# Mutating an antibody Fv against a cupin domain protein

The target is the (S)-ureidoglycine aminohydrolase cupin domain-containing protein from Pseudomonadota.

Target sequence: MTTPIMKSPLAITDLVDWGVIPTMIEGESRTSGKLLHKGPEGRSECGLWVCTPGKWHCHVTGDEFCHFLEGRCTYVHESGEVIEIEPDTAAFFPQDWKGVCTVHETIKKVYMIR

Starting Fv, numbered sequentially along each chain: VH: QVQLKQSDAELVKPGASVKISCKASGYHGIEYMIHWVKQKPEQGLDWIGYIATDFDITKYNEKFKDKVTLTADKSSSTASMHLNSLTSEDSAVYFCKRSFMQSDYWGQGTTLTVSS VL: DILMTQSHKFMSTSVGDRVSITCKASQDDNNTRAWYQQKPGRSPKVLIYSQDIQDTGVPDRFTGSGSGTDFTLTISNVQSEDLTDYFCQQSDGTDLTFGVGTKLELK

In silico complex, binder last:
């Protein structure tokens, strides 16, 4: 058994194309990533995620902790709450957080969702 | 554990319509994307389309656009595929599958037989 | 539209052998790639996803490799339960495309 480690995640560029966001409102956000670990039965996952500019419907289906390493985006919760994301921002999205994400500058985040 | 349970096999006559259902249970229900896939013997797997259940966003493979309608009922955690104007070419096993990040879950399949 | 070509519909092997099943995409879009196993009467089961990552519980003898348009599922030390169907798949985030499958059978 080897403990998975991701050194210097901000510098990582050898990403797998994870495709276009399927719930786009405006534009075409392309995602890519590098998986660090997937838990049993796919119940949890952590890794690195990149998303290009665009506006899309967002449903965070599990509890998600993120640290945004670069880029800028705005999350608007269905309640009307507005969350502005800048580089070096940590955030927690509780399970079933729903709203809209507008990516202004390509974001790169490390995440854990469960 | 995530589970997708599909409705039972169907034997129907040409020209009829049928509904095949897919009920999600366990972690995350049907709260994201449900894909549908057709499999005829020796012809491999054909992607039919998906429904993003939270937003009523659907996308269809152009090949199936006029044959299939995808719906979802969040209160029962059930996605459904409606097939119209059935012919013998529609005889196949139909699967639902859930995509969630890098995880992949399949229903057990529903066999549809269209017989005169 | 992207085509996924598995050039061998059938491959013969023996228990204990090493076999490689190949798949070629018609375009190099760097889309996510997966390999599925399907036993008769059952649903497909993912073996390899995200190009080369084994799914949880998949035996170490299954490995994925390749880049660009060419990718491979390799089975080392073939077991009798491995004599079944294998499909490659790719996704662009919305659309899924499958190869026609390769049946691995006893020589």
């Amino acid at each position: 058994m080897t403990t998975p480690i991701m050194k210097s995640p901000l510098a990582i560029t050898d990403l797998v194309d994870w495709g276009v966001i399927p719930t786009m409102i405006e534009g075409e956000s392309r995602t890519s990533g590098k998986l660090l670990h997937k838990g049993p039965e796919g119940r949890s996952e952590c890794g690195l995620w990149v998303c290009t500019p665009g506006k899309w419907h967002c449903h965070v289906t599990g509890d998600e902790f993120c640290h945004f390493l670069e880029g800028r985006c705005t999350y608007v919760h269905e309640s009307g709450e507005v969350i502005e994301i800048e580089p070096d921002t940590a955030a927690f999205f509780p399970q079933d957080w729903k709203g809209v994400c507008t990516v202004h500058e390509t974001i790169k985040k490390v995440y854990m969702i469960r | 554990q995530v589970q997708l349970k599909q409705s039972d096999a169907e034997l129907v006559k040409p020209g009829a319509s049928v509904k095949i259902s897919c009920k999600a249970s366990g972690y995350h229900g049907i709260e994201y994307m449900i894909h549908w896939v057709k499999q005829k013997p020796e012809q491999g797997l054909d992607w039919i389309g998906y429904i993003a259940t939270d937003f009523d966003i659907t996308k269809y493979n152009e090949k199936f656009k006029d044959k299939v309608t995808l719906t979802a009922d969040k209160s029962s955690s059930t996605a459904s595929m409606h097939l119209n104007s059935l012919t013998s070419e529609d005889s196949a096993v139909y699967f639902c599958k859930r995509s969630f990040m890098q995880s992949d879950y399949w229903g057990q399949g529903t066999t549809l037989t269209v017989s005169s | 539209d992207i085509l996924m070509t598995q050039s061998h519909k059938f491959m013969s092997t023996s228990v204990g052998d090493r076999v490689s099943i190949t798949c070629k995409a018609s375009q190099d879009d760097n889309n996510t790639r997966a390999w599925y196993q399907q036993k008769p009467g059952r649903s497909p089961k993912v073996l390899i996803y995200s190009q080369d990552i084994q799914d949880t519980g998949v035996p170490d003898r299954f490995t994925g490799s390749g880049s660009g348009t060419d990718f491979t599922l390799t089975i080392s030390n073939v077991q009798s339960e491995d004599l079944t169907d294998y499909f490659c798949q790719q996704s662009d985030g919305t659309d899924l495309t499958f190869g026609v499958g390769t049946k691995l059978e006893l020589k």

All structures and binding outcomes here are computer predictions, not measurements.

## Design 1: heavy-chain F100→H

Problem: How does heavy-chain F100→H compare with the parent sequence, the best design so far?

Solution: It probably matches the parent in predicted binding. In CDR-H3, F100 rests against target T61. Histidine keeps that contact and adds a hydrogen bond to T61, which may only repay the cost of shielding a polar ring from water. The parent stays.

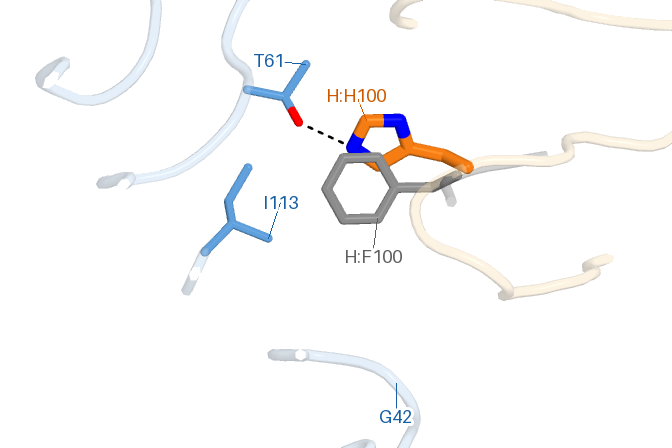
Heavy-chain F100→H near target G42, T61 and I113, with the old side chain gray, the new one orange and the target blue. These views use one predicted model apiece and draw its polar contacts as dashes; the text follows the consensus of the predictions, so the two can differ.

## Design 2: heavy-chain Y27→R, light-chain N31→Y

Problem: Do heavy-chain Y27→R and light-chain N31→Y change binding at all?

Solution: Not really; the prediction is neutral. In CDR-H1, Y27 lies against target R43 and R114, which the like-charged arginine only grazes. In CDR-L1, tyrosine turns a glancing contact with target D17 into packing. Gain and loss may cancel, and neither mutation is kept.

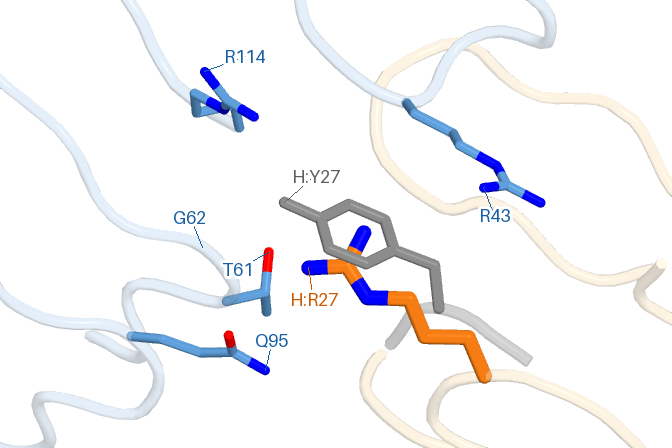
Heavy-chain Y27→R near target R43, T61, Q95 and R114.

## Design 3: light-chain G93→P, T94→E

Problem: Do light-chain G93→P and T94→E weaken or strengthen the grip?

Solution: They are predicted to weaken it. Proline brings CDR-L3 position 93 against target G19 and V20, but glutamate gives up T94's contact with target P22. Light-chain D92 also loses its backbone hydrogen bond to target V20. A stiffer loop or a charge beside this nonpolar patch could be responsible. The parent stays.

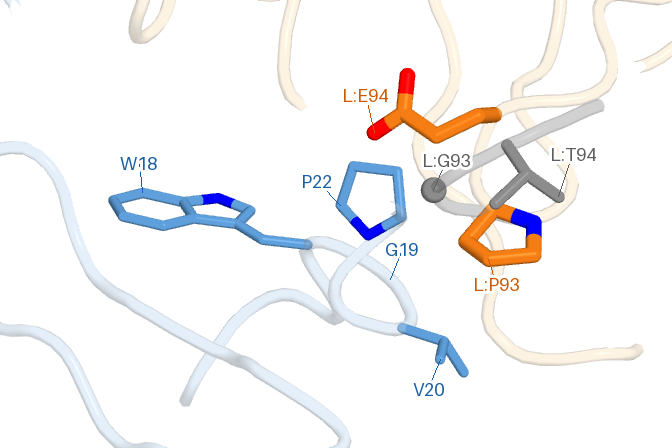
Light-chain G93→P and T94→E near target W18, G19, V20 and P22.

## Design 4: heavy-chain Q102→N

Problem: How does heavy-chain Q102→N measure up against the parent sequence?

Solution: Predicted binding is about equal. This CDR-H3 residue keeps its backbone hydrogen bonds to target K38 and E45. The shorter amide loses contact with target W18 but gains a hydrogen bond to E45, apparently an even trade. Q102 stays.

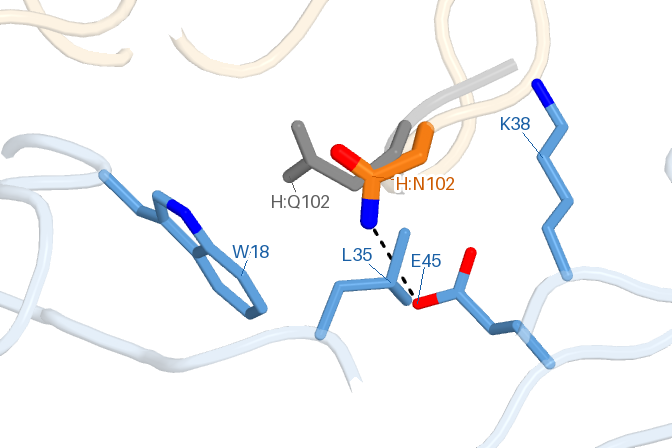
Heavy-chain Q102→N near target W18, L35, K38 and E45.

## Design 5: heavy-chain M33→D, light-chain D55→T

Problem: Do heavy-chain M33→D and light-chain D55→T have any effect on binding?

Solution: Yes, predicted binding is far weaker. In the parent, CDR-H1 M33 touches target P22, and CDR-L2 D55 forms a salt bridge with target K38. The mutant has no reliable modelled pose, so its contacts are unknown. Placing a charge by P22 or removing the salt bridge could each be costly. Both are discarded.

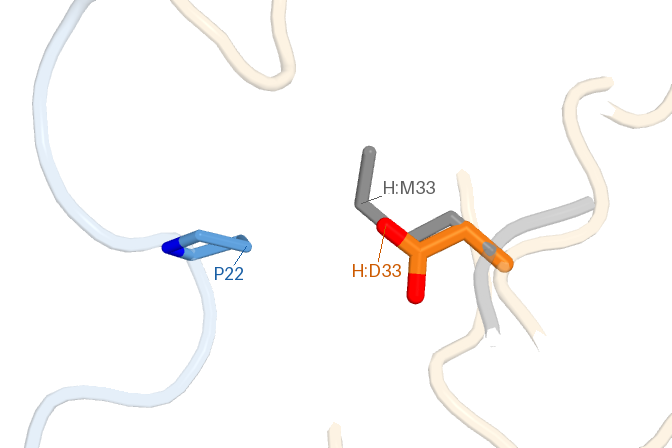
Heavy-chain M33→D with target P22.

## Design 6: heavy-chain A52→V, light-chain T32→S, D92→Y

Problem: Do heavy-chain A52→V and light-chain T32→S and D92→Y loosen or tighten the hold?

Solution: They tighten it in the prediction. In CDR-H2, alanine only brushes target T23, whereas valine fits against both P22 and T23. In CDR-L1, serine preserves the backbone hydrogen bond to target D17. Y92 makes no lasting contact, but its CDR-L3 neighbor G93 takes over the backbone bond to target V20, and T94 now touches V20. Fuller nonpolar packing may help, though no mutation can be credited alone. All three enter the parent sequence.

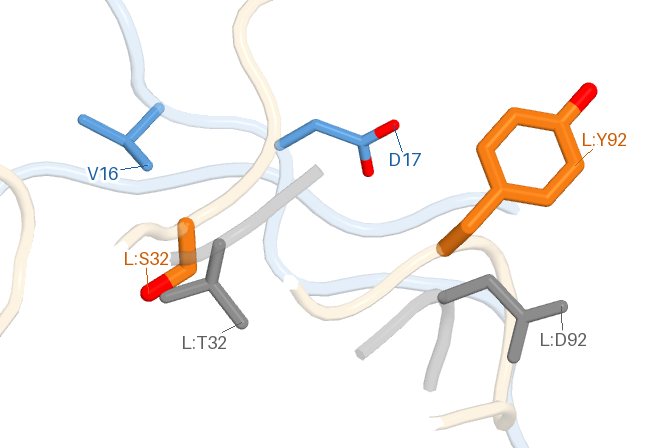
Light-chain T32→S and D92→Y with target V16 and D17.

## Design 7: heavy-chain F100→H, Q102→E, light-chain N30→G

Problem: How do heavy-chain F100→H and Q102→E, with light-chain N30→G, compare with the parent sequence?

Solution: They probably underperform it in predicted binding. H100 leaves target T61. E102 hydrogen-bonds to target W18 but loses the backbone bond to K38. In CDR-L1, glycine gives up N30's hydrogen bonds to the backbone of target L15 and D17, and light-chain S32 also releases D17. F100→H was neutral alone in an earlier parent, so suspicion falls on the other two. None is kept.

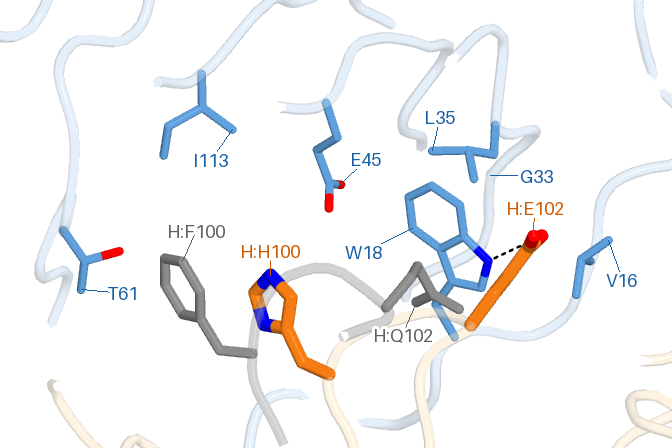
Heavy-chain Q102→E and F100→H near target V16, W18, E45 and T61.

## Design 8: light-chain Y49→F

Problem: Does light-chain Y49→F do anything to binding?

Solution: Yes, it is predicted to strengthen it. Either ring at this framework position lies against target L35 and K38. Removing the hydroxyl may suit the hydrocarbon parts of those side chains, but the contacts show no clear gain, and light-chain G93 even loses its bond to target V20. F49 is carried forward.

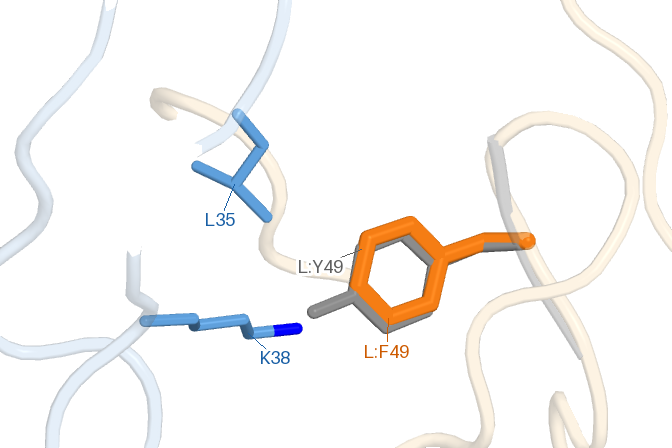
Light-chain Y49→F beside target L35 and K38.

## Design 9: heavy-chain Y27→L, V52→M, M101→K

Problem: Is the grip weaker or stronger with heavy-chain Y27→L, V52→M and M101→K?

Solution: Weaker, by prediction. Leucine loses the hydrogen bond that Y27 makes to the backbone of target R114 in this parent. M52 still touches target P22 and T23, but heavy-chain Y50 loses P22. In CDR-H3, K101 keeps contact with target E45, reaches I113 and forms a salt bridge with E64. That bridge may not offset the losses or the cost of burying a charge. The parent stays.

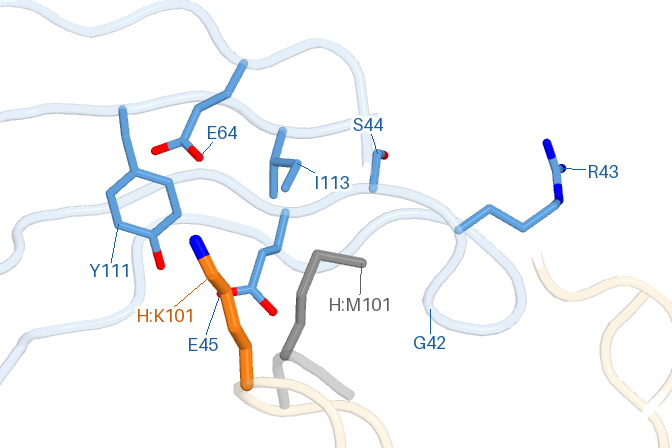
Heavy-chain M101→K near target E45, E64, Y111 and I113.

## Design 10: light-chain S32→P

Problem: How does light-chain S32→P fare against the parent sequence?

Solution: Its predicted binding is worse. Proline presses against target V16 and D17, but the backbone hydrogen bond to D17 disappears, as does light-chain Q51's contact with V16. Proline has no backbone NH and restricts loop shape, so it plausibly spoils the pairing with this target strand. S32 stays.

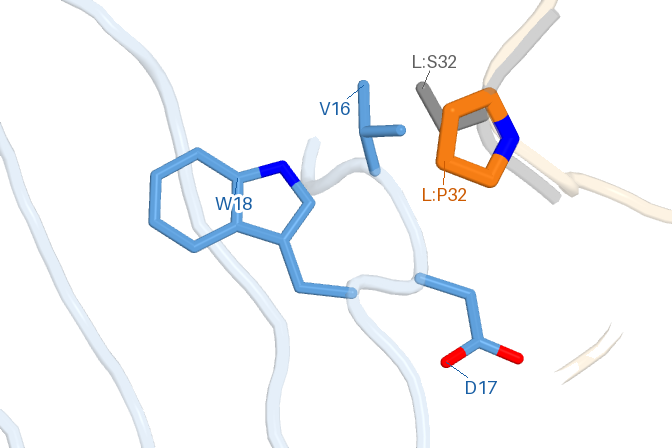
Light-chain S32→P near target V16, D17 and W18.

## Design 11: heavy-chain Y27→F, light-chain S32→I

Problem: Do heavy-chain Y27→F and light-chain S32→I make any difference?

Solution: Yes, they greatly weaken predicted binding. Neither new residue holds a stable contact, so the hydrogen bonds to target R114 and D17 both vanish. Since Y27 was replaced without a net penalty in Design 2, position 32 is the likelier cause, though it is not isolated. Isoleucine may be too bulky where serine and threonine fit. Both are discarded.

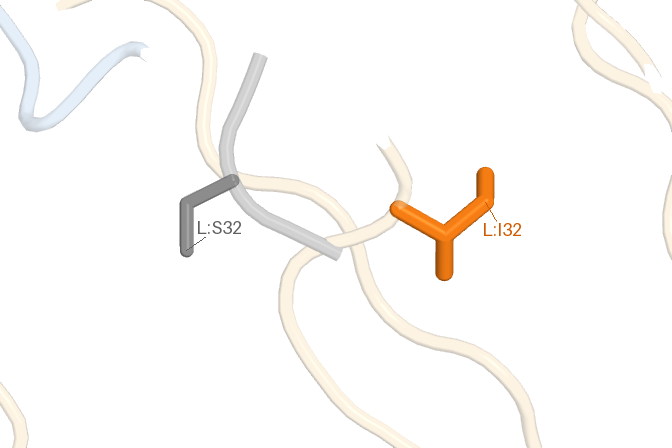
Light-chain S32→I, with the old binder laid onto the new pose and no target residue near enough to draw.

## Design 12: heavy-chain F55→V, light-chain T94→F

Problem: Do heavy-chain F55→V and light-chain T94→F strengthen or weaken the hold?

Solution: The modelled hold weakens. In CDR-H2, F55 spans target T23 and H57, while the smaller valine reaches only H57. F94 keeps target P22 but loses V20, and light-chain S32 loses its bond to target D17. One side chain may be too small and the other too large. The parent stays.

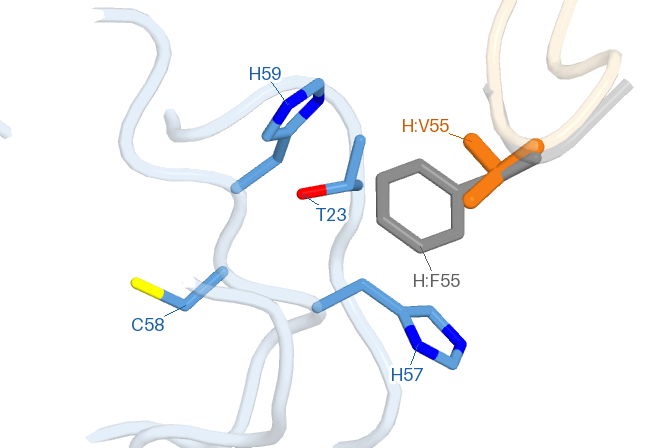
Heavy-chain F55→V near target T23, H57 and H59.

## Design 13: heavy-chain E31→L, light-chain T94→L

Problem: How do heavy-chain E31→L and light-chain T94→L compare with the parent sequence?

Solution: They probably outperform it in predicted binding. In CDR-H1, E31 sits near the like-charged target D96; leucine removes that pairing without making a firm contact itself. L94 retains target V20 and P22 and offers them a wholly nonpolar side chain. Less repulsion, better packing or both could explain the gain. Both join the parent sequence.

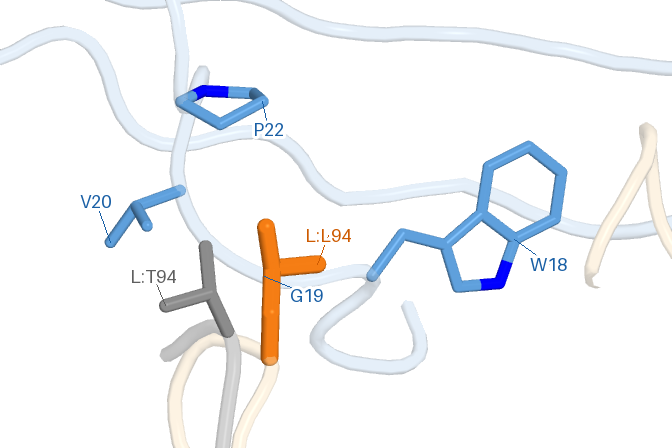
Light-chain T94→L near target W18, G19, V20 and P22.

## Design 14: light-chain N30→Y

Problem: Does light-chain N30→Y alter binding at all?

Solution: Yes, it is expected to weaken it. The backbone bond to target D17 survives, but the hydrogen bond to the backbone of target L15 does not, suggesting that asparagine's short amide suits this spot. Nearby, light-chain S50 replaces Q51 against target V16, and light-chain I53 loses target L35. N30 stays.

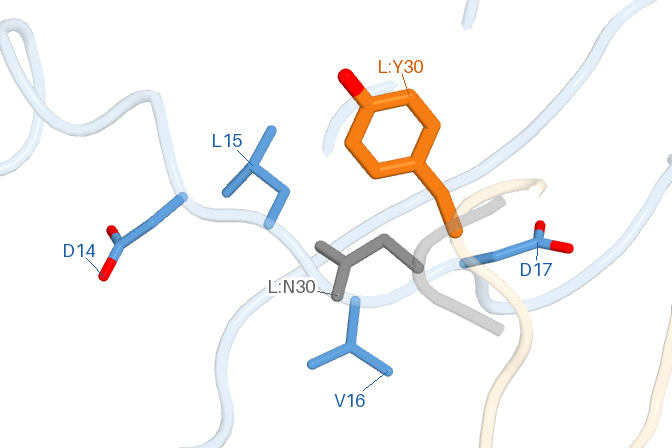
Light-chain N30→Y near target D14, L15, V16 and D17.

## Design 15: heavy-chain G29→P

Problem: Does heavy-chain G29→P weaken or strengthen the grip?

Solution: Neither; the predicted grip is essentially unchanged. Neither glycine nor proline engages the target consistently, and CDR-H1 seems to tolerate the stiffer residue. Heavy-chain M33 gains contact with target P22 to no evident benefit. The parent stays.

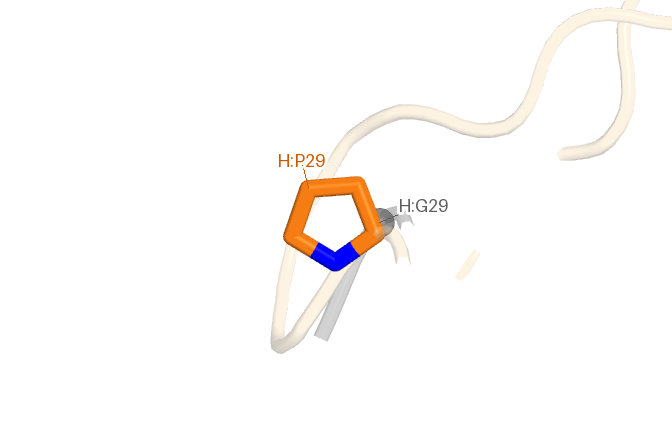
Heavy-chain G29→P, with no target residue near enough to draw.

## Design 16: heavy-chain F100→M, light-chain N30→R, L94→I

Problem: How do heavy-chain F100→M and light-chain N30→R and L94→I stand against the parent sequence?

Solution: They fall short of it in predicted binding. M100 keeps target T61. R30 keeps the backbone bond to target D17 but, like glycine and tyrosine, loses L15. I94 touches target P22 but not V20. These losses apparently outweigh a salt bridge gained between heavy-chain D54 and target K98. None is kept.

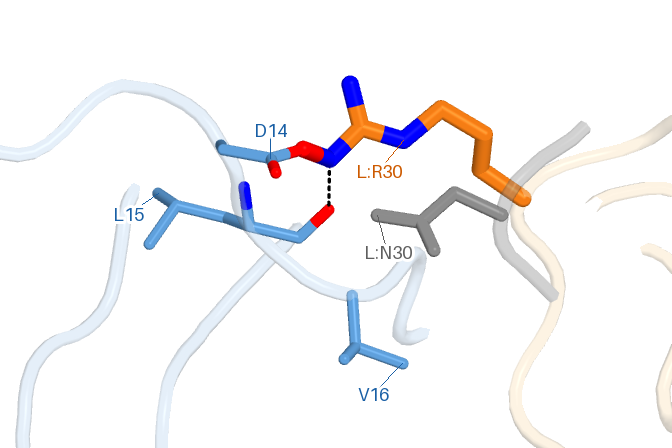
Light-chain N30→R near target D14, L15 and V16.

## The final sequence and what the target wants

Design 13 is the best overall, with a confidently modelled interface and far better predicted binding than the start. It carries heavy-chain E31→L and A52→V, and light-chain T32→S, Y49→F, D92→Y and T94→L.

Final Fv: VH: QVQLKQSDAELVKPGASVKISCKASGYHGILYMIHWVKQKPEQGLDWIGYIVTDFDITKYNEKFKDKVTLTADKSSSTASMHLNSLTSEDSAVYFCKRSFMQSDYWGQGTTLTVSS VL: DILMTQSHKFMSTSVGDRVSITCKASQDDNNSRAWYQQKPGRSPKVLIFSQDIQDTGVPDRFTGSGSGTDFTLTISNVQSEDLTDYFCQQSYGLDLTFGVGTKLELK

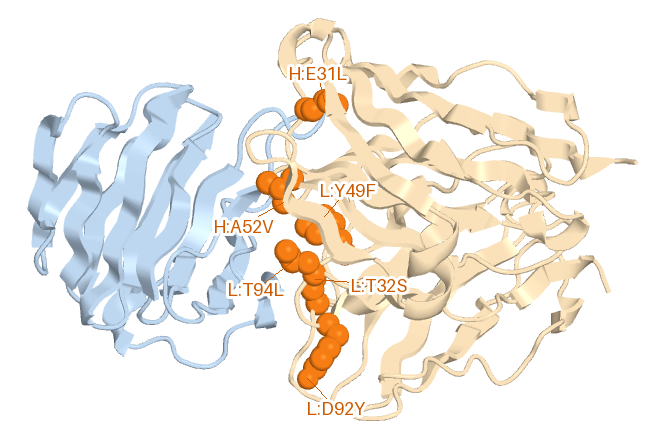
The final complex, with the target pale blue, the binder pale orange and side chains that differ from the start as orange spheres.

The predictions favor nonpolar cover for target V20, P22 and T23, supplied by light-chain L94 and heavy-chain Y50, V52, F55 and I57. At light-chain 94, leucine reaches both V20 and P22, whereas glutamate, phenylalanine and isoleucine miss V20 and appear only in poorer designs.

Along target L15 to D17, they favor hydrogen bonds to the backbone from an asparagine at light-chain 30. Light-chain 32 appears best kept small and polar, although its own bond to D17 is absent from the final model.

Around target L35 and K38, they favor phenylalanine at light-chain 49, with the light-chain D55 salt bridge retained. In CDR-H3, M101 lies against target E45 and I113, and Q102 bonds through its backbone to K38 and E45. Asparagine is tolerated at heavy-chain 102, as is histidine at 100.

The predictions argue against proline at light-chain 32 and tyrosine at light-chain 30. On the less direct evidence of combined mutations, they also discourage isoleucine at light-chain 32 and acidic residues facing target P22 or D96.